# Designing a minibinder against bacterioferritin

The target is bacterioferritin.

Target sequence: MQGDKKVIEQLNTALLSELTAIAQYMTQSEICQGWGYKRLGDLTKARAIEEMKHAEGLIERIIFLDSIPAATIGLKPRFGANVQEQIEIDLKDEQDAVRDYNEAAKICDKAGDGGSRALFERMIGDEERHADFLEAQLHAIKELGVANYLAQQMGGK

Starting binder: MSRSRRDRRREVWRVLFDELMDAMMEVFEEFFEDDDDDGDDPFFDPDFVERVARDFQADFLDYWR

All structures and binding effects described here come from computational prediction, not from measurement.

## The first helix, the loop and the second helix

Problem: The starting binder is our template. What does Arg9Asp/Leu16Ile/Val27Tyr/Phe31Tyr, all in its first helix, do?

Solution: Predicted affinity decreases, and the template stays. The variant cannot be placed reliably, so its contacts are unknown. Binder Arg9 had salt bridges to target Glu56 and Glu60, which would plausibly repel an aspartate, but the other mutations may contribute.

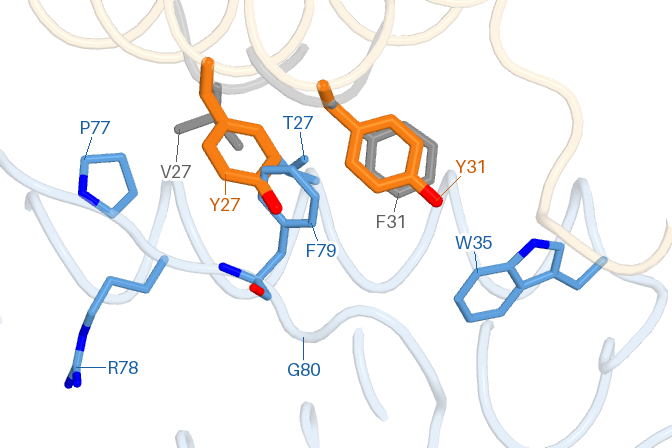
Val27Tyr/Phe31Tyr laid onto the template's pose near target Pro77 and Phe79, with old side chains gray, new ones orange and target residues blue. Dashes in these pictures mark polar contacts in a single prediction; only those that persist from model to model count as bonds in the text.

Problem: What about Glu19Ala/Phe43Leu/Asp59Tyr, in the first helix, loop and second helix respectively?

Solution: Predicted affinity hardly moves, so we keep the template. Binder residue 59 trades a salt bridge with target Lys45 for packing against target Ile49 and Met52. Leu43 loses the phenylalanine's contacts with target Gly34 and Trp35, while binder position 19 remains peripheral.

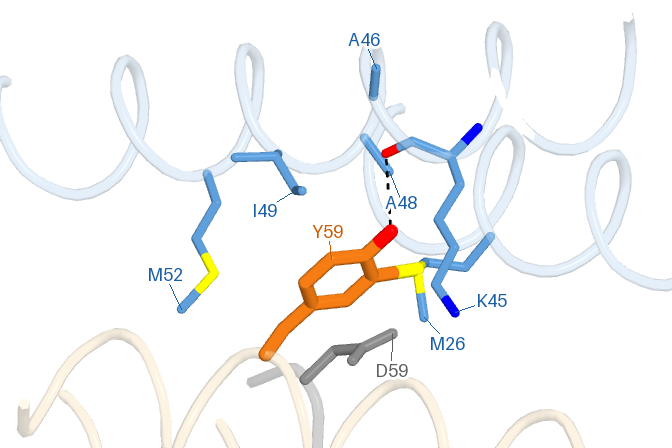
Asp59Tyr beside target Lys45, Ile49 and Met52.

Problem: How does the binder respond to Trp13Asn/Leu16Tyr/Leu20Tyr/Asp59Glu?

Solution: The modelled interaction is about as strong as before, and nothing carries forward. Both tyrosines add hydrogen bonds to the target backbone, and Glu59 reaches target Ile49 and Met52. However, the small Asn13 gives up tryptophan's packing against target Ala55 and Ile59, so gains and losses may cancel.

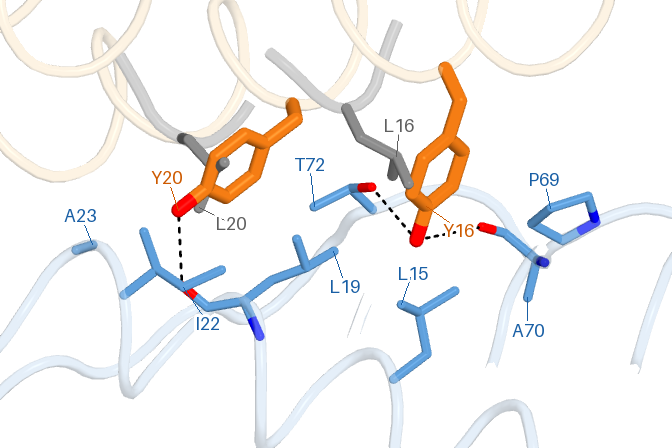
Leu16Tyr/Leu20Tyr among target Leu19, Ala23, Ala70 and Thr72.

Problem: Suppose we try Leu20Met/Ala23Gln/Asp59Glu. What follows?

Solution: The variant is predicted to bind more tightly and becomes the template. Flexible Met20 extends a contact with target Leu19 to include Ile22 and Leu75. Gln23 hydrogen-bonds to the target's loop backbone at Thr72 and Leu75, which alanine's side chain cannot do. Glu59, one carbon longer than aspartate, keeps the salt bridge to target Lys45 while lying against Ile49. Any of the three could be responsible.

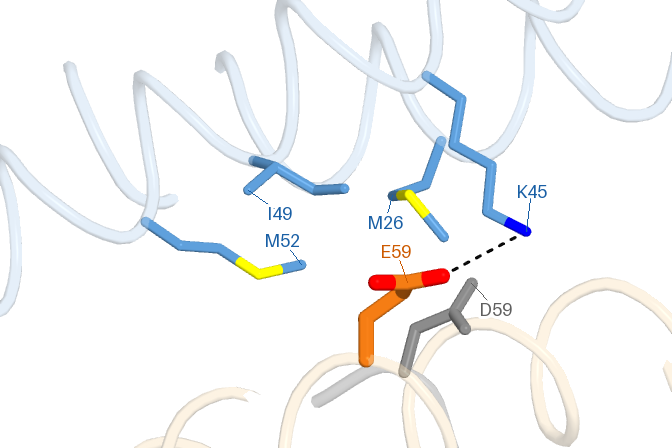
Asp59Glu with target Lys45 and Ile49.

Problem: Leu16Ile/Phe43Leu/Phe44Leu/Phe48Gln alters the first helix and removes three rings in and near the binder's loop. Which way does the prediction go?

Solution: Predicted affinity increases, and all four mutations are kept. Ile16 touches target Leu19 and Thr72 as well as Ile59. Both leucines rest against target Ile31, with Leu43 also reaching target Phe79. Gln48 gives up some packing but hydrogen-bonds to the backbone of target Glu30. Aliphatic and polar groups may fit this patch better than three rings.

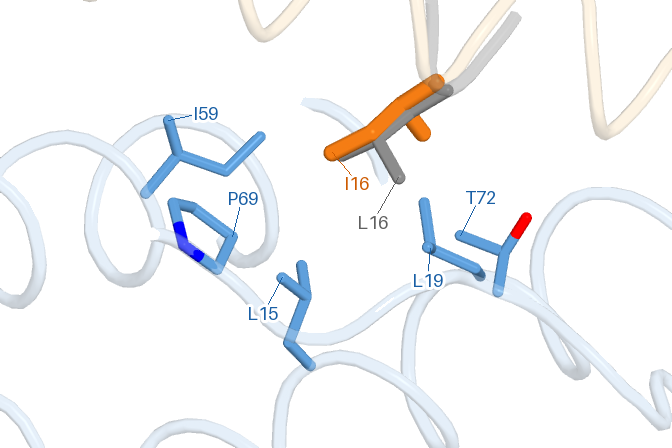
Leu16Ile near target Leu19, Ile59 and Thr72.

## The binder's ends and the hydrophobic face

Problem: What do you expect from Val27Ile/Tyr63His, in the first helix and the C-terminal tail?

Solution: The modelled interaction gets stronger, and the pair joins the template. With an extra carbon, Ile27 spans target Pro77 and Phe79, where valine reached only Phe79. His63 loses tyrosine's hydrogen bond to target Glu56 and lies against target Met52 and Glu56. Fuller hydrophobic coverage is a plausible cause, though neither mutation is tested alone.

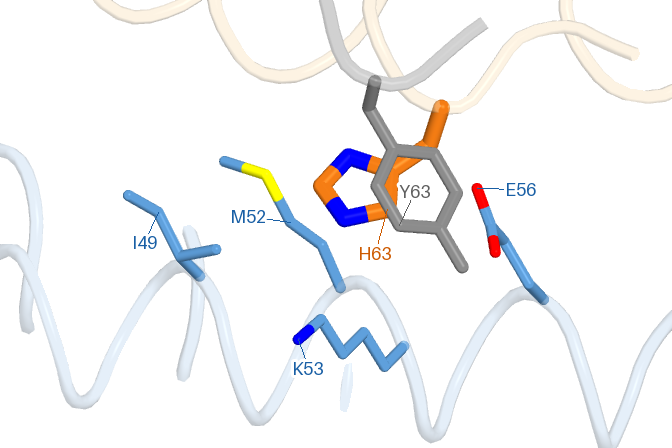
Tyr63His beside target Met52, Lys53 and Glu56.

Problem: Arg5Leu/Arg8Leu/Phe60Tyr removes two charges near the N-terminus and adds a hydroxyl to the second helix. What is the effect?

Solution: The set is predicted to weaken binding and is dropped. Binder Arg5 lay across target Ile63 and Phe64, whereas leucine only grazes Ile63. Leu8 still meets target Ile63 but cannot hydrogen-bond to the Ser67 backbone. Binder position 60 goes from marginal contact to nothing lasting.

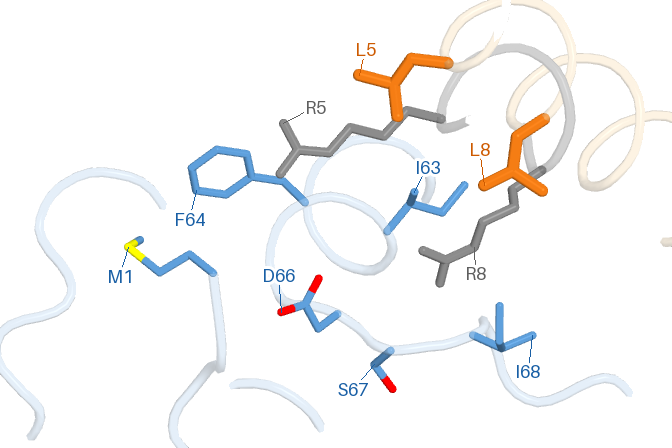
Arg5Leu/Arg8Leu near target Ile63, Phe64 and Ser67.

Problem: Every new side chain in Val12Ile/Ile16Leu/Phe28Leu/His63Phe is hydrophobic. How does it fare?

Solution: It is predicted to bind more weakly, so the template stands. Binder residue 16 loses target Leu19, residue 12 shifts from target Ile59 to Ile63, and residue 28 moves from target Thr27 to Phe79. Phe63 adds target Lys53. Shape seems to matter beyond hydrophobicity alone.

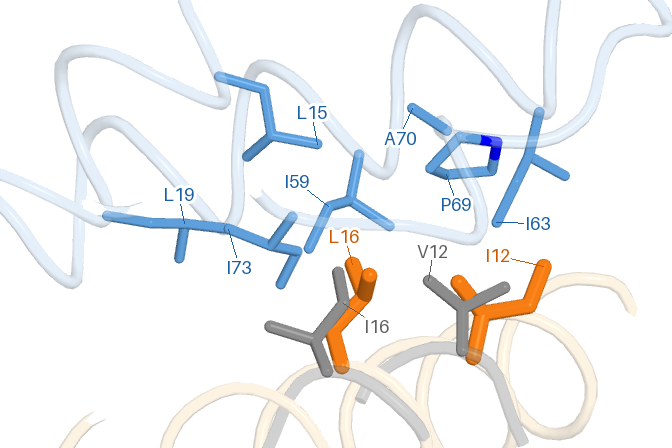
Val12Ile/Ile16Leu among target Leu19, Ile59, Ile63 and Pro69.

Problem: What happens with Arg8Leu/Arg51Ser, which takes one arginine from each helix?

Solution: The pair is predicted to be helpful, and we adopt it. Leu8 keeps its contact with target Ile63, and Ser51 replaces a salt bridge to target Glu30 with a hydrogen bond. Binder Arg5 gains a salt bridge to target Asp66 and a hydrogen bond to the Phe64 backbone. Since Arg8Leu also appeared in a rejected step, its companions there become the likelier culprits.

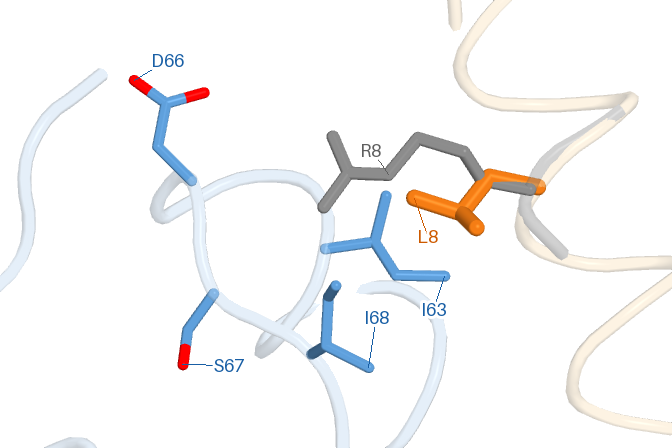
Arg8Leu with target Ile63, Asp66 and Ser67.

Problem: Where does Ile27Met/Gln48Leu/Phe60Gly, spread across both helices, take us?

Solution: Predicted affinity decreases sharply, and we discard the set. Met27 holds target Pro77 but loses Phe79. Leu48 cannot make glutamine's hydrogen bond to the backbone of target Glu30. Gly60 removes the ring that lay against target Met52, and glycine may also loosen the helix.

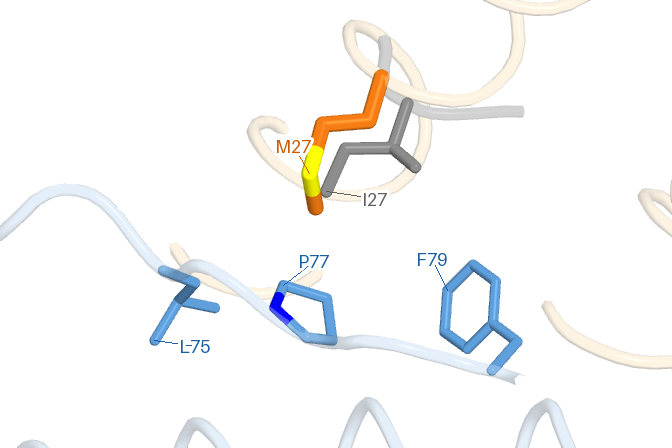
Ile27Met beside target Leu75, Pro77 and Phe79.

Problem: And Arg5Tyr/Gln48Lys, early in each helix?

Solution: The modelled interaction gets much weaker, so neither is kept. Tyr5 moves to target Glu60, abandoning arginine's contacts with target Ile63, Phe64 and Asp66. Lys48 finds no stable partner, although glutamine had touched the acidic target Glu30. A nearby opposite charge does not guarantee a salt bridge.

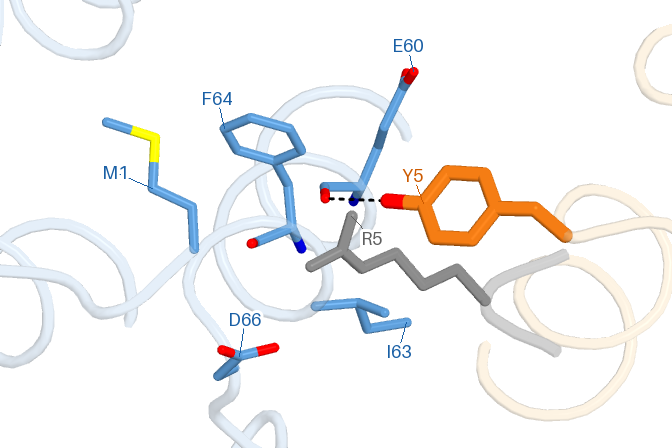
Arg5Tyr near target Glu60, Phe64 and Asp66.

Problem: How would you judge Arg5Glu/Trp13Ala/Leu44Ile, in the first helix and loop?

Solution: This step is predicted to be harmful and is set aside. Glu5 loses arginine's contacts, perhaps repelled by target Asp66. Ala13 is too small to cover target Ala55, Glu56 and Ile59 as tryptophan did. Ile44 leaves target Glu30 and Ile31 and merely brushes Thr27.

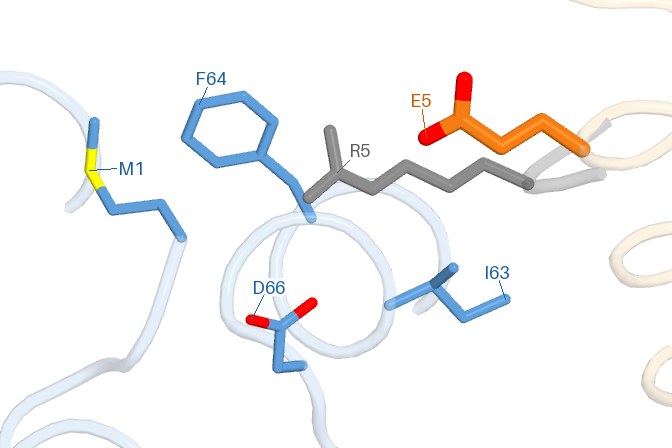
Arg5Glu with target Ile63, Phe64 and Asp66.

Problem: Do the helix mutations Val15Ala/Phe28Leu/Leu61Phe make a difference?

Solution: They are predicted to weaken binding, and the template is unchanged. Leu28 again leaves target Thr27 for Phe79, while binder Leu43 loses its own contact with that ring. Binder positions 15 and 61 have no lasting target contact before or after, so contacts cannot explain any part they play.

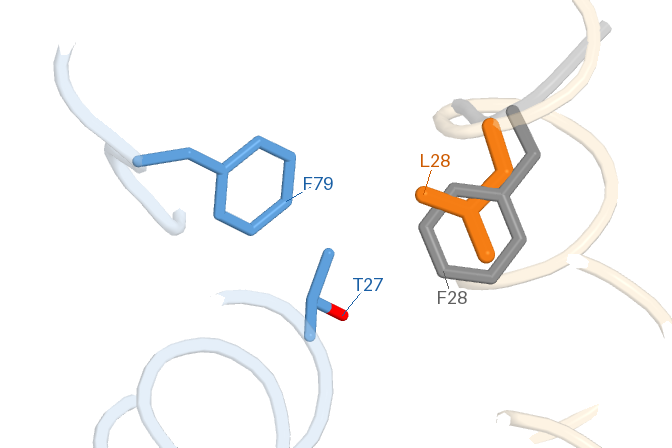
Phe28Leu with target Thr27 and Phe79.

## Charged and polar contacts along the helices

Problem: What comes of Arg9Lys/Glu19His/Phe31Tyr in the first helix?

Solution: The set is predicted to be harmless but offers no clear gain, so it is not adopted. Lys9 preserves the positive charge and the salt bridge to target Glu56, adding one to Glu60. Tyr31 meets target Phe79 as phenylalanine did, and His19 stays at the margin.

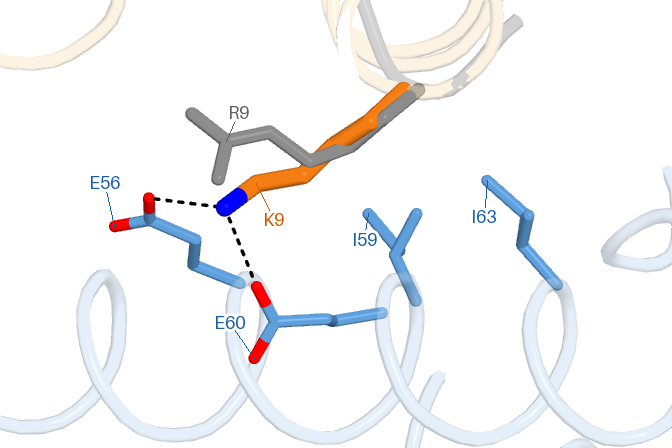
Arg9Lys beside target Glu56, Glu60 and Ile63.

Problem: Val12Ile/Ser51Arg enlarges a first-helix side chain and restores an arginine. What results?

Solution: Predicted affinity stays about level, and we retain the template. Ile12 exchanges target Ile59 for Ile63, and Arg51 recovers its salt bridge to target Glu30. Either polar partner for that glutamate appears acceptable, although the two mutations could offset each other.

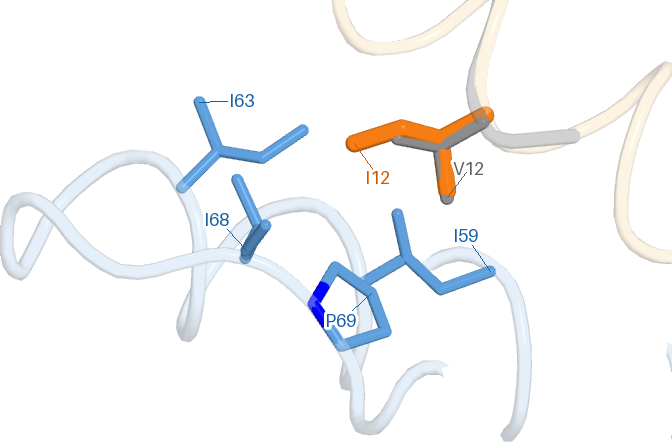
Val12Ile among target Ile59, Ile63 and Pro69.

Problem: What if Glu19Val/Glu33Asp replaces one glutamate in the first helix and another in the loop?

Solution: The modelled interaction is essentially unchanged, and the template remains. Binder Glu19 only skimmed target Thr72 and Ile73, and valine makes no persistent contact. Neither acid at binder position 33 engages the target, so there is apparently little to lose.

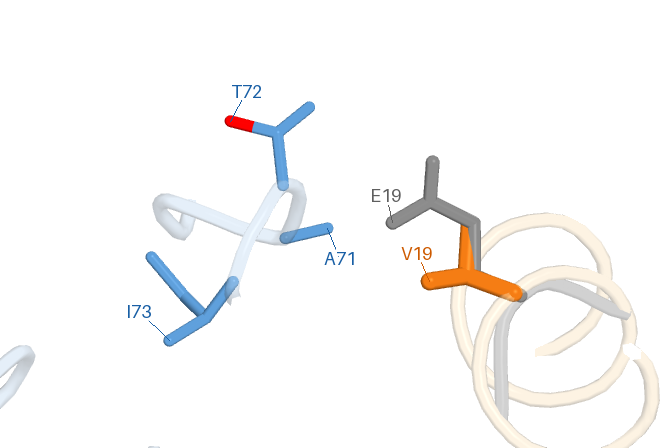
Glu19Val near target Thr72 and Ile73.

Problem: How does Met1Ile/Glu59Gln, at the binder's N-terminus and in its second helix, compare?

Solution: Predicted affinity decreases, so both are left behind. Gln59 still lies against target Ile49 and Met52 but, being neutral, loses the salt bridge to Lys45. That suggests the charge is useful, although Ile1 also loses methionine's contact with target Glu60.

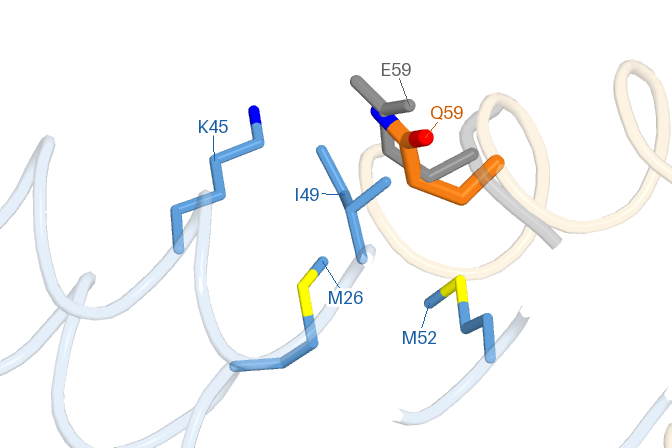
Glu59Gln with target Lys45, Ile49 and Met52.

Problem: What is your guess for Glu19Gln/Phe28Ile/Phe56Tyr/Glu59Asp, two mutations in each helix?

Solution: The variant is predicted to bind far more weakly and is rejected. The shorter Asp59 keeps the salt bridge to target Lys45 but loses packing there and against Ile49 and Met52. Tyr56 shifts from target Met52 to Met26, Ile28 scarcely reaches target Thr27, and Gln19 has no regular partner. Several lost contacts may add up.

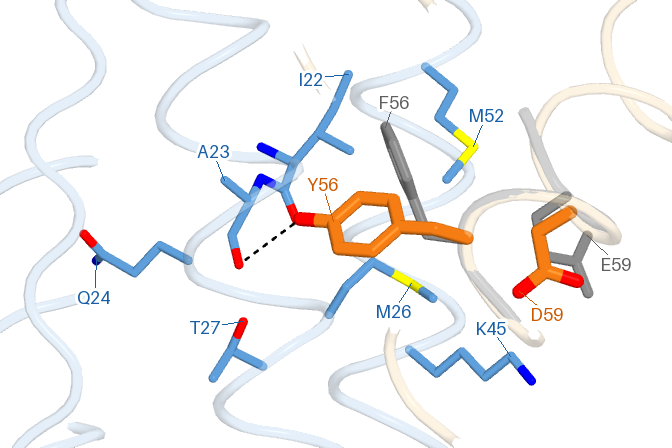
Phe56Tyr/Glu59Asp near target Ile22, Met26, Lys45 and Met52.

Problem: What does Gln23Val/Met24Trp/Leu43Met do in the first helix and loop?

Solution: It is predicted to weaken binding greatly, and the template holds. Val23 cannot make glutamine's hydrogen bonds to the backbone of target Ile73 and Leu75. Met43 loses target Ile31 and Phe79. The bulky Trp24 adds contact with target Met26 and a hydrogen bond to Thr27, but may displace binder Phe28, which no longer touches that threonine.

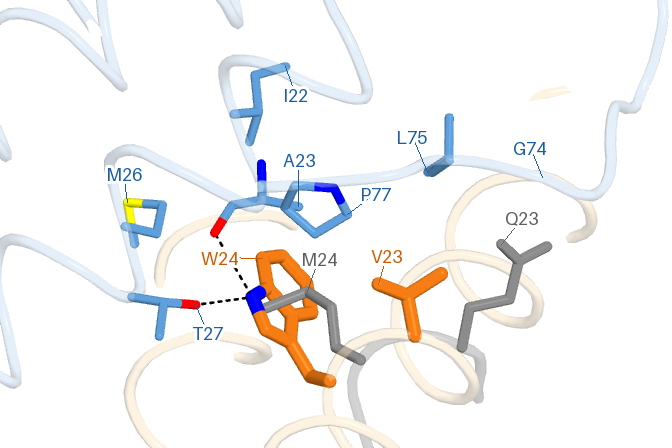
Gln23Val/Met24Trp among target Met26, Thr27, Leu75 and Pro77.

## The whole interface

The best design is: MSRSRRDLRREVWRVIFDEMMDQMMEIFEEFFEDDDDDGDDPLLDPDQVESVARDFQAEFLDHWR

It carries Arg8Leu/Leu16Ile/Leu20Met/Ala23Gln/Val27Ile/Phe43Leu/Phe44Leu/Phe48Gln/Arg51Ser/Asp59Glu/Tyr63His. Its interface is modelled with confidence, and it is predicted to bind far more tightly than the starting binder.

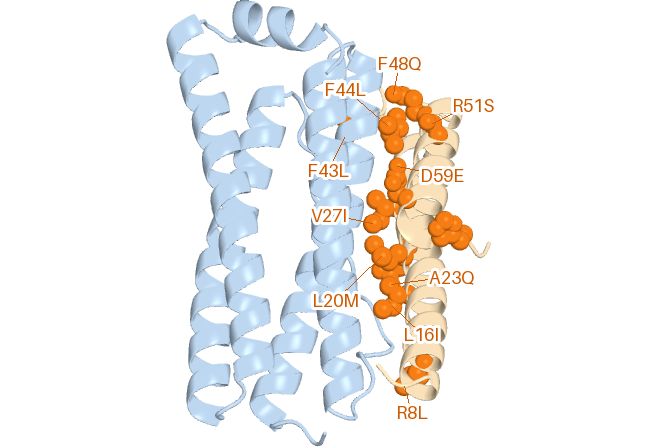
The final complex, with the target pale blue, the binder pale orange and side chains that differ from the start as orange spheres.

What does this target want from a binder? Because mutations always come in groups, preferences at single positions are inferences. The predictions favor a closely fitted hydrophobic face on the first helix: Val12, Trp13, Ile16 and Met20 over the patch around target Leu19 and Ile59, Ile27 and an aromatic residue 31 at target Phe79, and Phe28 at target Thr27. Binder Leu43 and Leu44 cover target Ile31, while Phe56 and Phe60 meet target Met52.

Around that face, the predictions favor polar side chains that both bond and pack. These are Arg5 at target Phe64 and Asp66, arginine or lysine at position 9 facing target Glu56, Gln23 and Gln48 on the target backbone, and Glu59 along target Lys45 and Ile49. Binder position 19 appears tolerant, and position 51 seems to accept serine or arginine.

The predictions argue against replacing binder Arg5, Phe28 or Gln48, since every such step lowers modelled affinity. On thinner evidence, they also disfavor an acid at binder position 9, valine at 23, glycine at 60, and shortening or neutralizing Glu59.